# An antibody Fv against an Ssb-like OB fold

The binder covered a surface of β-strands and adjoining loops, where exposed aromatic and aliphatic side chains lay among polar and positively charged ones. This surface belonged to a single-stranded DNA binding protein from Nitrososphaerota that contains an Ssb-like OB fold.

Target sequence: MFNRIKLSEAEIPISQVQNQRNKINTRGTLKSKGEVRNVNMRAGGTIDVCDAVLSDDSGEIKLTLWGEDIAKVKEGDTIVIKNGYTNSFKGEVSLTKGKFGEMTVNP

Starting Fv: VH: EVQLQQSGPELVKPGASVKMSCKASGYNFAFYSIHWNKQSHGKSLEWIGYIFPALEITGYNHKFKGKATLTVDKSSSTAYMDVRTLTSEDSAVYYCGRSNDDALDYWGQGTTLTVSS VL: DVLMTQTPLSLPVSLGDQASISCRSSQTLVDSKGNNELEWYLQKPGQSPKLLIYKASNRASGVPDRFSGSGSGTDFTLKISRVEAEDLGVYYCFQVLKRPGTFGGGTKLEIK

This is the structural model for those sequences.
């Protein structure tokens, strides 16, 4: 019997995250955590956002943290993202957990 | 620069549904709410609701709850509005607008919906 | 819901005149920081609305200084010091400080 690998569950190295738009499974170390900013949604009130850097042996990517997720992480934590997505603007790529994604800290 | 490009005009029968689109470009789509407004012929604007794309948070005018559904596709920077159970009272021009911290600073060109038997 | 009452409904003017448009809200539009959260939009014939004024008195980028907003609480005014042909259309006040967002009924600025 041959072993089957479920490619949909495969983690990718951080250097490859920029090449994929959604269904991103990756992990890394939280290298840095920037200042918390406040975004005004107006009709929806405000929400906090924080840009962080997630790294592994292959590279780094910006990780955008929203709301309650900001307090869940600190520098040095191992962060696992399942079903995340990327946003690209002016050549800068950012990884986000998203509404349907999962973030696990120090599994 | 910042642009909101809305889908073309719709002619539909009563009882049907329609899904119209608002494609954003020139800014970071995730960080700005999209608000939807209705304008019946010769009348004022009515606010339908908003969606904040990063978190897919929505809020609706109670008059449109159950009538309109707001969604986004972040990978294509596109907002959608689905309007169900159409009647002639739904005939209007529908606008999407980007909200910065202060106001609706950019508007789409509008989508004309005509509900006719 | 916050009722937004605009007067007049129609405002005929000659080019070069001053124009004054009123918007009254049924509830205060002052937020917790003291800002008056009232916006003005112009919709020219056949076009989508465009932002003119935010927070009652701030002109949006590219809006000529002949437009000025004033007022506080529940009473707001938009003034145009010298009306030009490109100013013609329908003016709307808007608030979304208190959901649902609500527009005024509009004021049509027209020549003559």
């Amino acid at each position: 019997m041959f072993n089957r690998i479920k490619l949909s569950e495969a983690e990718i190295p951080i250097s490859q995250v920029q090449n994929q738009r959604n269904k991103i499974n990756t992990r890394g170390t939280l290298k840095s955590k920037g200042e918390v900013r406040n975004v005004n949604m107006r009709a929806g009130g405000t929400i906090d956002v924080c840009d962080a850097v997630l790294s592994d042996d292959s590279g780094e990517i910006k990780l955008t943290l929203w709301g309650e997720d900001i307090a869940k992480v600190k520098e040095g934590d191992t962060i696992v993202i399942k079903n995340g997505y990327t946003n690209s603007f002016k050549g800068e790529v950012s990884l986000t957990k998203g509404k349907f994604g999962e973030m696990t800290v120090n599994p | 620069e910042v642009q909101l490009q809305q889908s073309g005009p719709e002619l539909v029968k009563p009882g049907a549904s329609v899904k119209m689109s608002c494609k954003a470009s020139g800014y970071n789509f995730a960080f700005y709410s999209i608000h939807w407004n209705k304008q019946s012929h010769g009348k004022s604007l009515e606010w339908i609701g908003y969606i904040f794309p990063a978190l897919e948070i929505t809020g609706y005018n109670h008059k449109f709850k159950g009538k309109a559904t707001l969604t986004v596709d972040k990978s294509s920077s596109t907002a959608y509005m689905d309007v169900r159970t159409l009647t002639s009272e739904d005939s209007a021009v529908y606008y999407c607008g980007r909200s910065n911290d202060d106001a609706l600073d950019y508007w789409g060109q509008g989508t004309t919906l005509t509900v006719s038997s | 819901d916050v009722l937004m009452t605009q007067t007049p409904l129609s405002l005929p003017v000659s080019l070069g005149d001053q124009a004054s448009i009123s918007c009254r809200s049924s509830q205060t539009l002052v937020d917790s920081k003291g800002n008056n959260e009232l916006e003005w939009y112009l919709q020219k014939p056949g076009q989508s609305p465009k932002l003119l004024i935010y927070k009652a008195s701030n002109r949006a980028s590219g809006v000529p200084d002949r437009f000025s907003g004033s007022g506080s609480g529940t009473d707001f005014t938009l003034k145009i010091s010298r009306v030009e042909a490109e100013d013609l259309g329908v003016y709307y006040c808007f608030q979304v400080l208190k959901r649902p967002g609500t527009f005024g009924g509009g004021t049509k600025l027209e020549i003559k």

All structures and changes in binding described here were predicted, not measured. Numbering runs sequentially along each chain rather than by an antibody scheme. Binder residues are labelled heavy or light, and all others belong to the target.

At the start, heavy CDR-H2 lay against Val39, Met41 and Trp66, while heavy Ser99 and light Glu39 held Arg42. This design was the first running best.

## 1. Heavy Glu56Asp and heavy Asp101Asn

Together, heavy Glu56Asp and heavy Asp101Asn were predicted to strengthen binding, and both entered the running best. In CDR-H2, the shorter acid still rested against Lys99. In CDR-H3, the neutral amide preserved the hydrogen bonding to Asn40. Elsewhere, heavy Phe31 reached Arg37 and the backbone of heavy Ala54 gained a hydrogen bond to Tyr85, while heavy Leu55 left Ile47. Neither swap was tested alone, so the credit could not be divided.

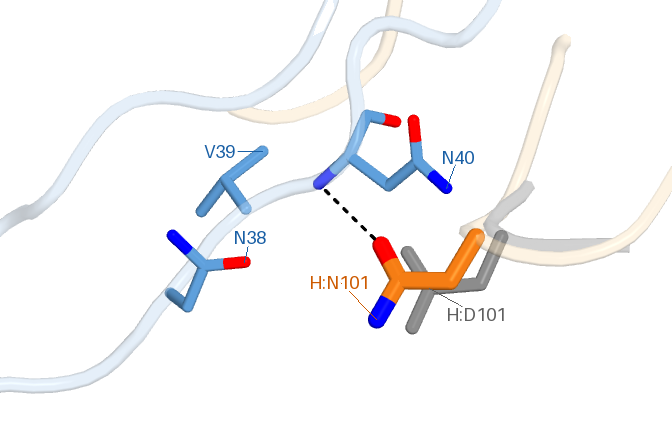
Heavy Asp101Asn beside Asn38, Val39 and Asn40, with the old side chain gray, the new one orange and target residues blue. Dashes in these pictures mark polar contacts in a single prediction; a bond that most other predictions lack is treated as absent in the text.

## 2. Heavy Ser33Gln

Heavy Ser33Gln was predicted to weaken binding greatly and was dropped. The small CDR-H1 serine had hydrogen-bonded to the backbone of Met41, whereas glutamine merely leaned on that residue. Heavy Trp47, heavy Phe52 and heavy Ile57 also lost contact with Ala43, Val39 and Met41, respectively. The longer side chain probably pried apart a close-fitting region.

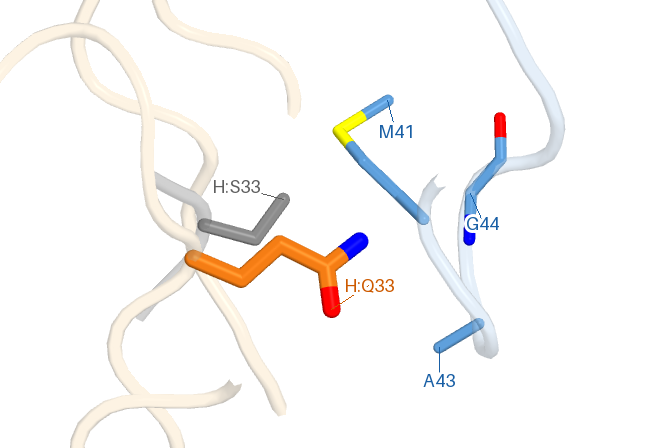
Heavy Ser33Gln with Met41, Ala43 and Gly44.

## 3. Heavy Asp56Gly

Much weaker binding was predicted for heavy Asp56Gly, so the running best stood. Aspartate had lain against Lys99, but the mutant could not be placed reliably on the target. Glycine removes a charge complementary to lysine and loosens the backbone, and either effect may have mattered.

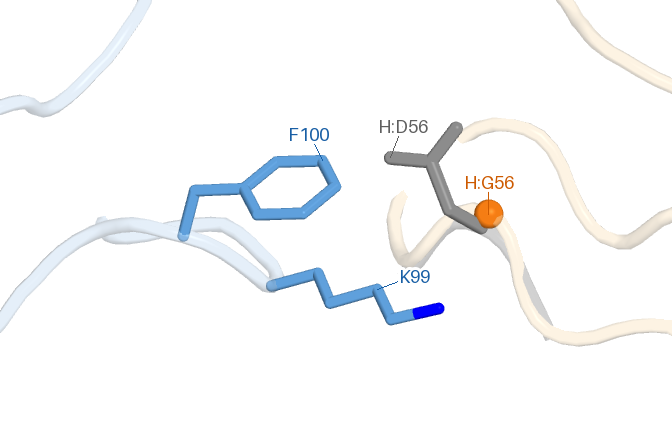
Heavy Asp56Gly near Lys99 and Phe100, with the mutant laid onto the earlier design's pose.

## 4. Heavy Leu55Ser

The CDR-H2 swap heavy Leu55Ser was predicted to weaken binding sharply and was discarded. Leucine had rested on Trp66, and the mutant's binding geometry was uncertain. A small polar serine would plausibly cover that broad indole ring poorly.

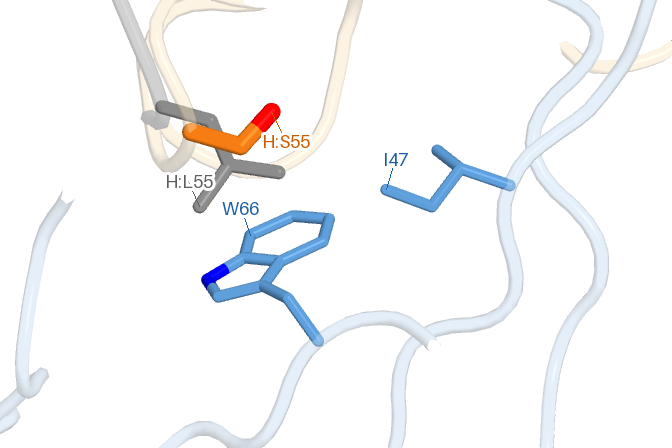
Heavy Leu55Ser with Ile47 and Trp66.

## 5. Heavy Ala103Trp

With heavy Ala103Trp, predicted binding weakened greatly, and alanine stayed. This CDR-H3 residue had only grazed Arg42. No dependable arrangement emerged for the mutant complex, so crowding by the large ring remained a conjecture. A faint contact need not mean there is room to fill.

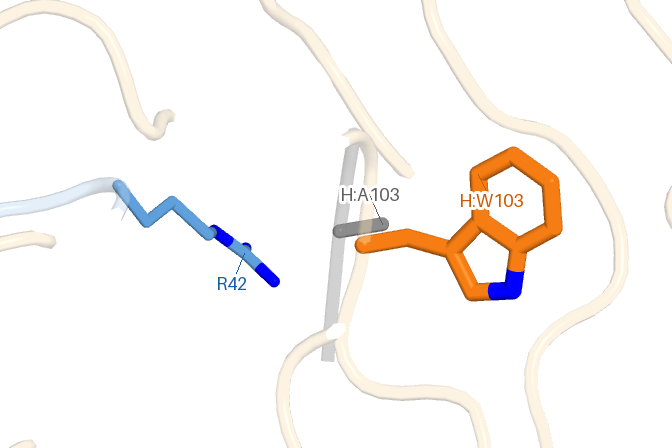
Heavy Ala103Trp beside Arg42.

## 6. Heavy Asn100Ser and light Val96Trp

Pairing heavy Asn100Ser with light Val96Trp was predicted to weaken binding severely, and neither was kept. Heavy position 100 only brushed Asn40 and Arg42, before and after. In CDR-L3, valine had touched both Arg42 and Ala43, but tryptophan retained only Arg42. Excess bulk there was a reasonable suspect, although the heavy swap could also have altered CDR-H3.

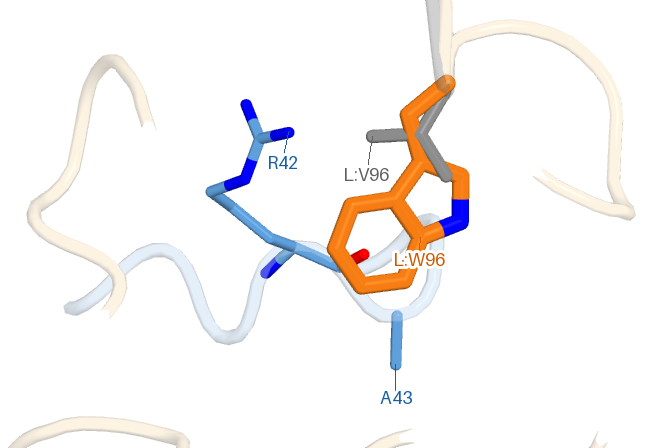
Light Val96Trp with Arg42 and Ala43.

## 7. Heavy Tyr50Trp

Heavy Tyr50Trp was predicted to weaken binding, leaving the running best unchanged. The larger CDR-H2 ring kept tyrosine's contacts with Ala43 and Gly44 and also reached Met41. However, heavy Ile57 lost Met41, and heavy Phe31 lost Arg37. Tryptophan seemed to win its new contact by displacing a neighbour.

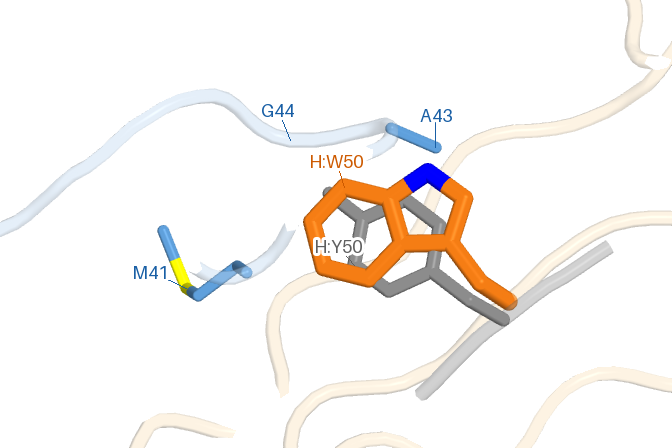
Heavy Tyr50Trp with Met41, Ala43 and Gly44.

## 8. Heavy Ser99Glu

Binding was predicted to weaken with heavy Ser99Glu, which was set aside. The CDR-H3 serine had hydrogen-bonded to Arg42; glutamate lay against it and formed a salt bridge. Meanwhile, heavy Phe31 lost Arg37 and Thr64, and heavy Trp47 lost Ala43. Arg42 already had an acidic partner in light Glu39, so another perhaps offered too little to pay for a longer, hard-to-bury side chain.

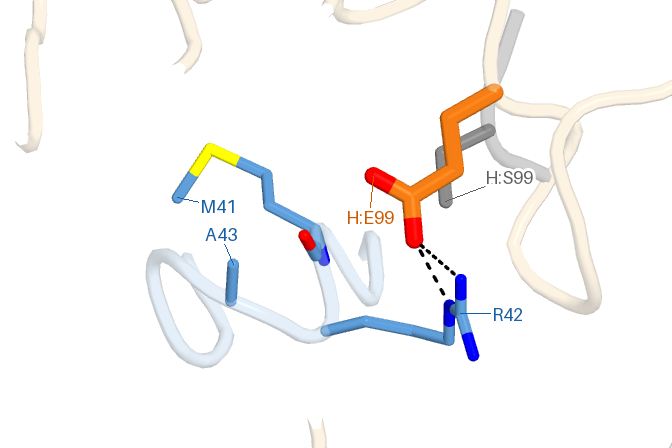
Heavy Ser99Glu with Met41, Arg42 and Ala43.

## 9. Heavy Phe52Tyr

Heavy Phe52Tyr, in CDR-H2, was predicted to weaken binding greatly and was not retained. Both rings contacted Val39, Met41 and Trp66. Around them, heavy His35 and heavy Tyr50 gained contacts with Met41, and heavy Leu55 regained Ile47. In exchange, heavy Phe31 lost Arg37, heavy Ser75 lost Arg21 and light Arg99 stopped resting against Ala43. These mixed changes did not explain so large a setback, though burying a hydroxyl in a nonpolar patch may have been costly.

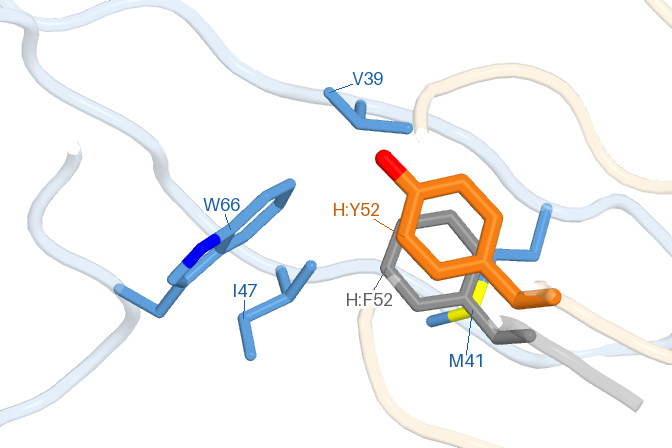
Heavy Phe52Tyr among Val39, Met41, Ile47 and Trp66.

## 10. Heavy His35Phe

Heavy His35Phe, in CDR-H1, was predicted to strengthen binding and joined the running best. Histidine had scarcely reached Met41 and Ala43, whereas phenylalanine settled against Arg42 and Ala43. A slightly larger, nonpolar ring probably filled this space better. Heavy Phe31 lost Arg37 and Thr64, which suggested that those contacts were dispensable.

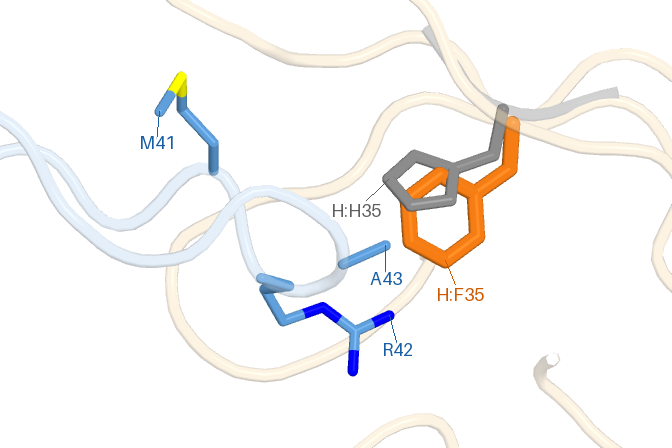
Heavy His35Phe with Met41, Arg42 and Ala43.

## 11. Heavy Tyr50Asp and heavy Phe52Met

The mutant combining heavy Tyr50Asp and heavy Phe52Met had far weaker predicted binding and was rejected. The original rings had together covered Val39, Met41, Ala43, Gly44 and Trp66. Their replacements could not be positioned with confidence. A charge and a flexible chain probably matched this largely nonpolar surface poorly, but their effects could not be separated.

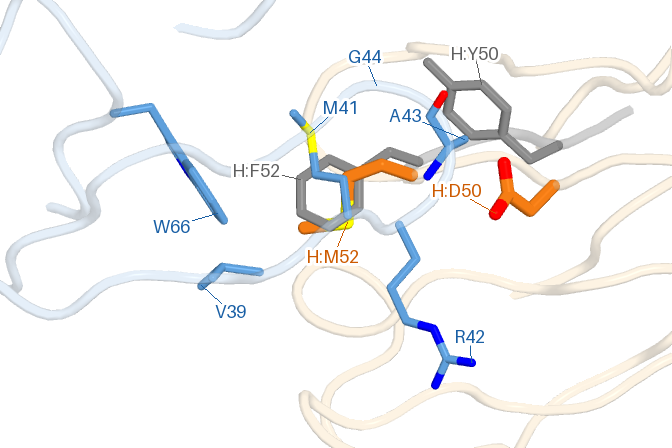
Heavy Tyr50Asp and heavy Phe52Met with Val39, Met41, Arg42, Ala43, Gly44 and Trp66.

## 12. Heavy Asn28Gln and heavy Asp56Leu

Heavy Asn28Gln with heavy Asp56Leu was predicted to weaken binding, and both were dropped. In CDR-H1, glutamine stayed against Phe89 but lost asparagine's hydrogen bond to Asn87. Leucine pressed on Lys99, which aspartate had only skimmed in the running best. Heavy Leu55 regained Ile47, but heavy Phe35 lost Ala43 and heavy Ser75 lost its backbone hydrogen bond to Arg21. The added nonpolar contact apparently failed to offset these losses.

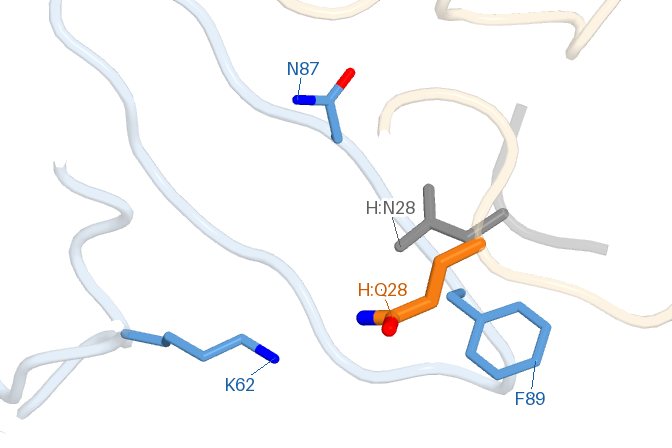
Heavy Asn28Gln with Lys62, Asn87 and Phe89.

## 13. Heavy Asp56Gln and heavy Asn101Trp

Introducing heavy Asp56Gln and heavy Asn101Trp was predicted to weaken binding sharply, so the running best remained. Glutamine, like aspartate, made only glancing contact with Lys99. Tryptophan still touched Asn40, but the hydrogen bonding there disappeared. Heavy Ser75 also lost its bond to Arg21, and light Val96 left Arg42. Disrupted pairing with Asn40 was a likely contributor, though the lost negative charge may also have counted.

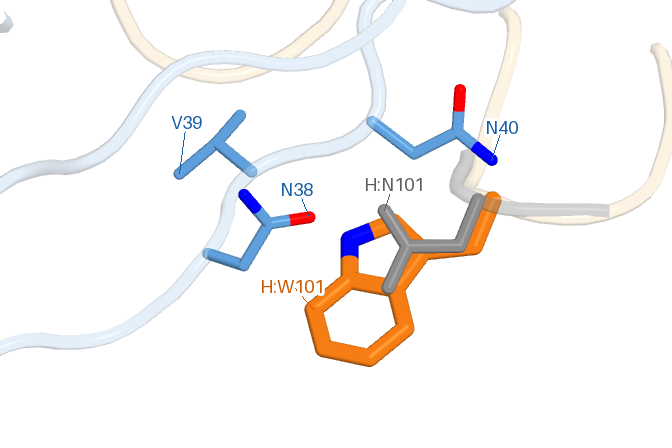
Heavy Asn101Trp beside Asn38, Val39 and Asn40.

## 14. Heavy Gly26Lys and heavy Ser99Arg

For heavy Gly26Lys plus heavy Ser99Arg, predicted binding weakened greatly, and neither was carried forward. Heavy position 26 remained at the fringe, near Phe89. The new arginine replaced serine's hydrogen bond with a positive charge close to Arg42, which lost both its salt bridge to light Glu39 and its contact with heavy Phe35. Heavy Asp56 gained a backbone hydrogen bond to Lys99, while heavy Ser75 lost its own to Arg21. Repulsion and crowding at Arg42 offered the simplest explanation, although neither swap was isolated.

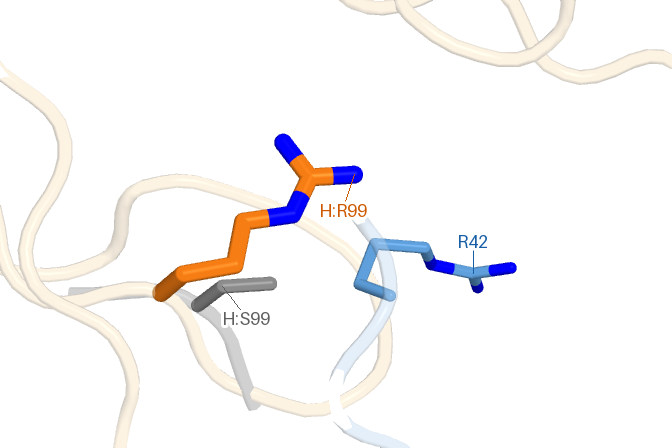
Heavy Ser99Arg beside Arg42.

## 15. Heavy Ala30Pro

Heavy Ala30Pro was predicted to strengthen binding and was kept. Alanine had hardly touched Asn87, whereas the proline ring sat against it. Proline also restricts the backbone and may have steadied CDR-H1 in a suitable shape.

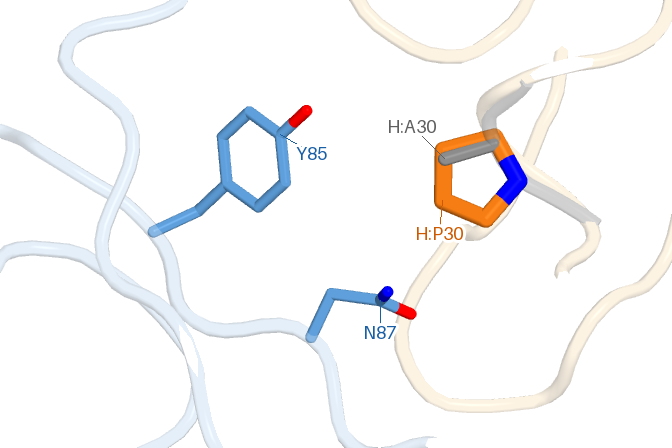
Heavy Ala30Pro with Tyr85 and Asn87.

## The final design and what the predictions favored

The best design overall carried heavy Ala30Pro, heavy His35Phe, heavy Glu56Asp and heavy Asp101Asn. It was predicted to bind far more strongly than the start, with a confidently modelled interface.

Final Fv: VH: EVQLQQSGPELVKPGASVKMSCKASGYNFPFYSIFWNKQSHGKSLEWIGYIFPALDITGYNHKFKGKATLTVDKSSSTAYMDVRTLTSEDSAVYYCGRSNNDALDYWGQGTTLTVSS VL: DVLMTQTPLSLPVSLGDQASISCRSSQTLVDSKGNNELEWYLQKPGQSPKLLIYKASNRASGVPDRFSGSGSGTDFTLKISRVEAEDLGVYYCFQVLKRPGTFGGGTKLEIK

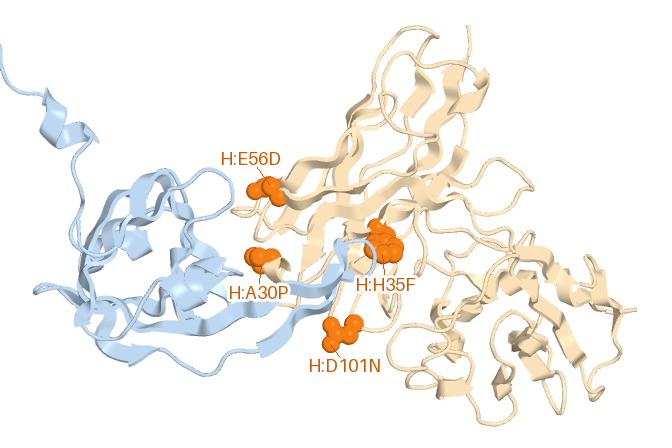
The final complex, with the target pale blue, the binder pale orange and side chains that differ from the start as orange spheres.

The predictions favored nonpolar cover for Val39, Met41 and Trp66, supplied by heavy Phe52 with help from heavy Leu55. Around Arg42 and Ala43, they preferred the rings of heavy Phe35 and heavy Tyr50, alongside compact light Val96 and the salt bridge from light Glu39. Small hydrogen-bonding serines suited heavy positions 33 and 99, and alanine suited heavy 103.

Farther out, the favored design used heavy Asn101 to pair with Asn40, heavy Asn28 and heavy Pro30 to meet Asn87, and acidic heavy Asp56 beside Lys99. The preferences at heavy 28, heavy 101 and light 96 rested only on paired swaps.

The predictions argued against added polarity on the nonpolar patch, glycine at heavy 56, positive charge beside Arg42, and long or bulky replacements for small, close-fitting residues. Even a new contact or salt bridge could come with weaker predicted binding when the surrounding fit was disturbed.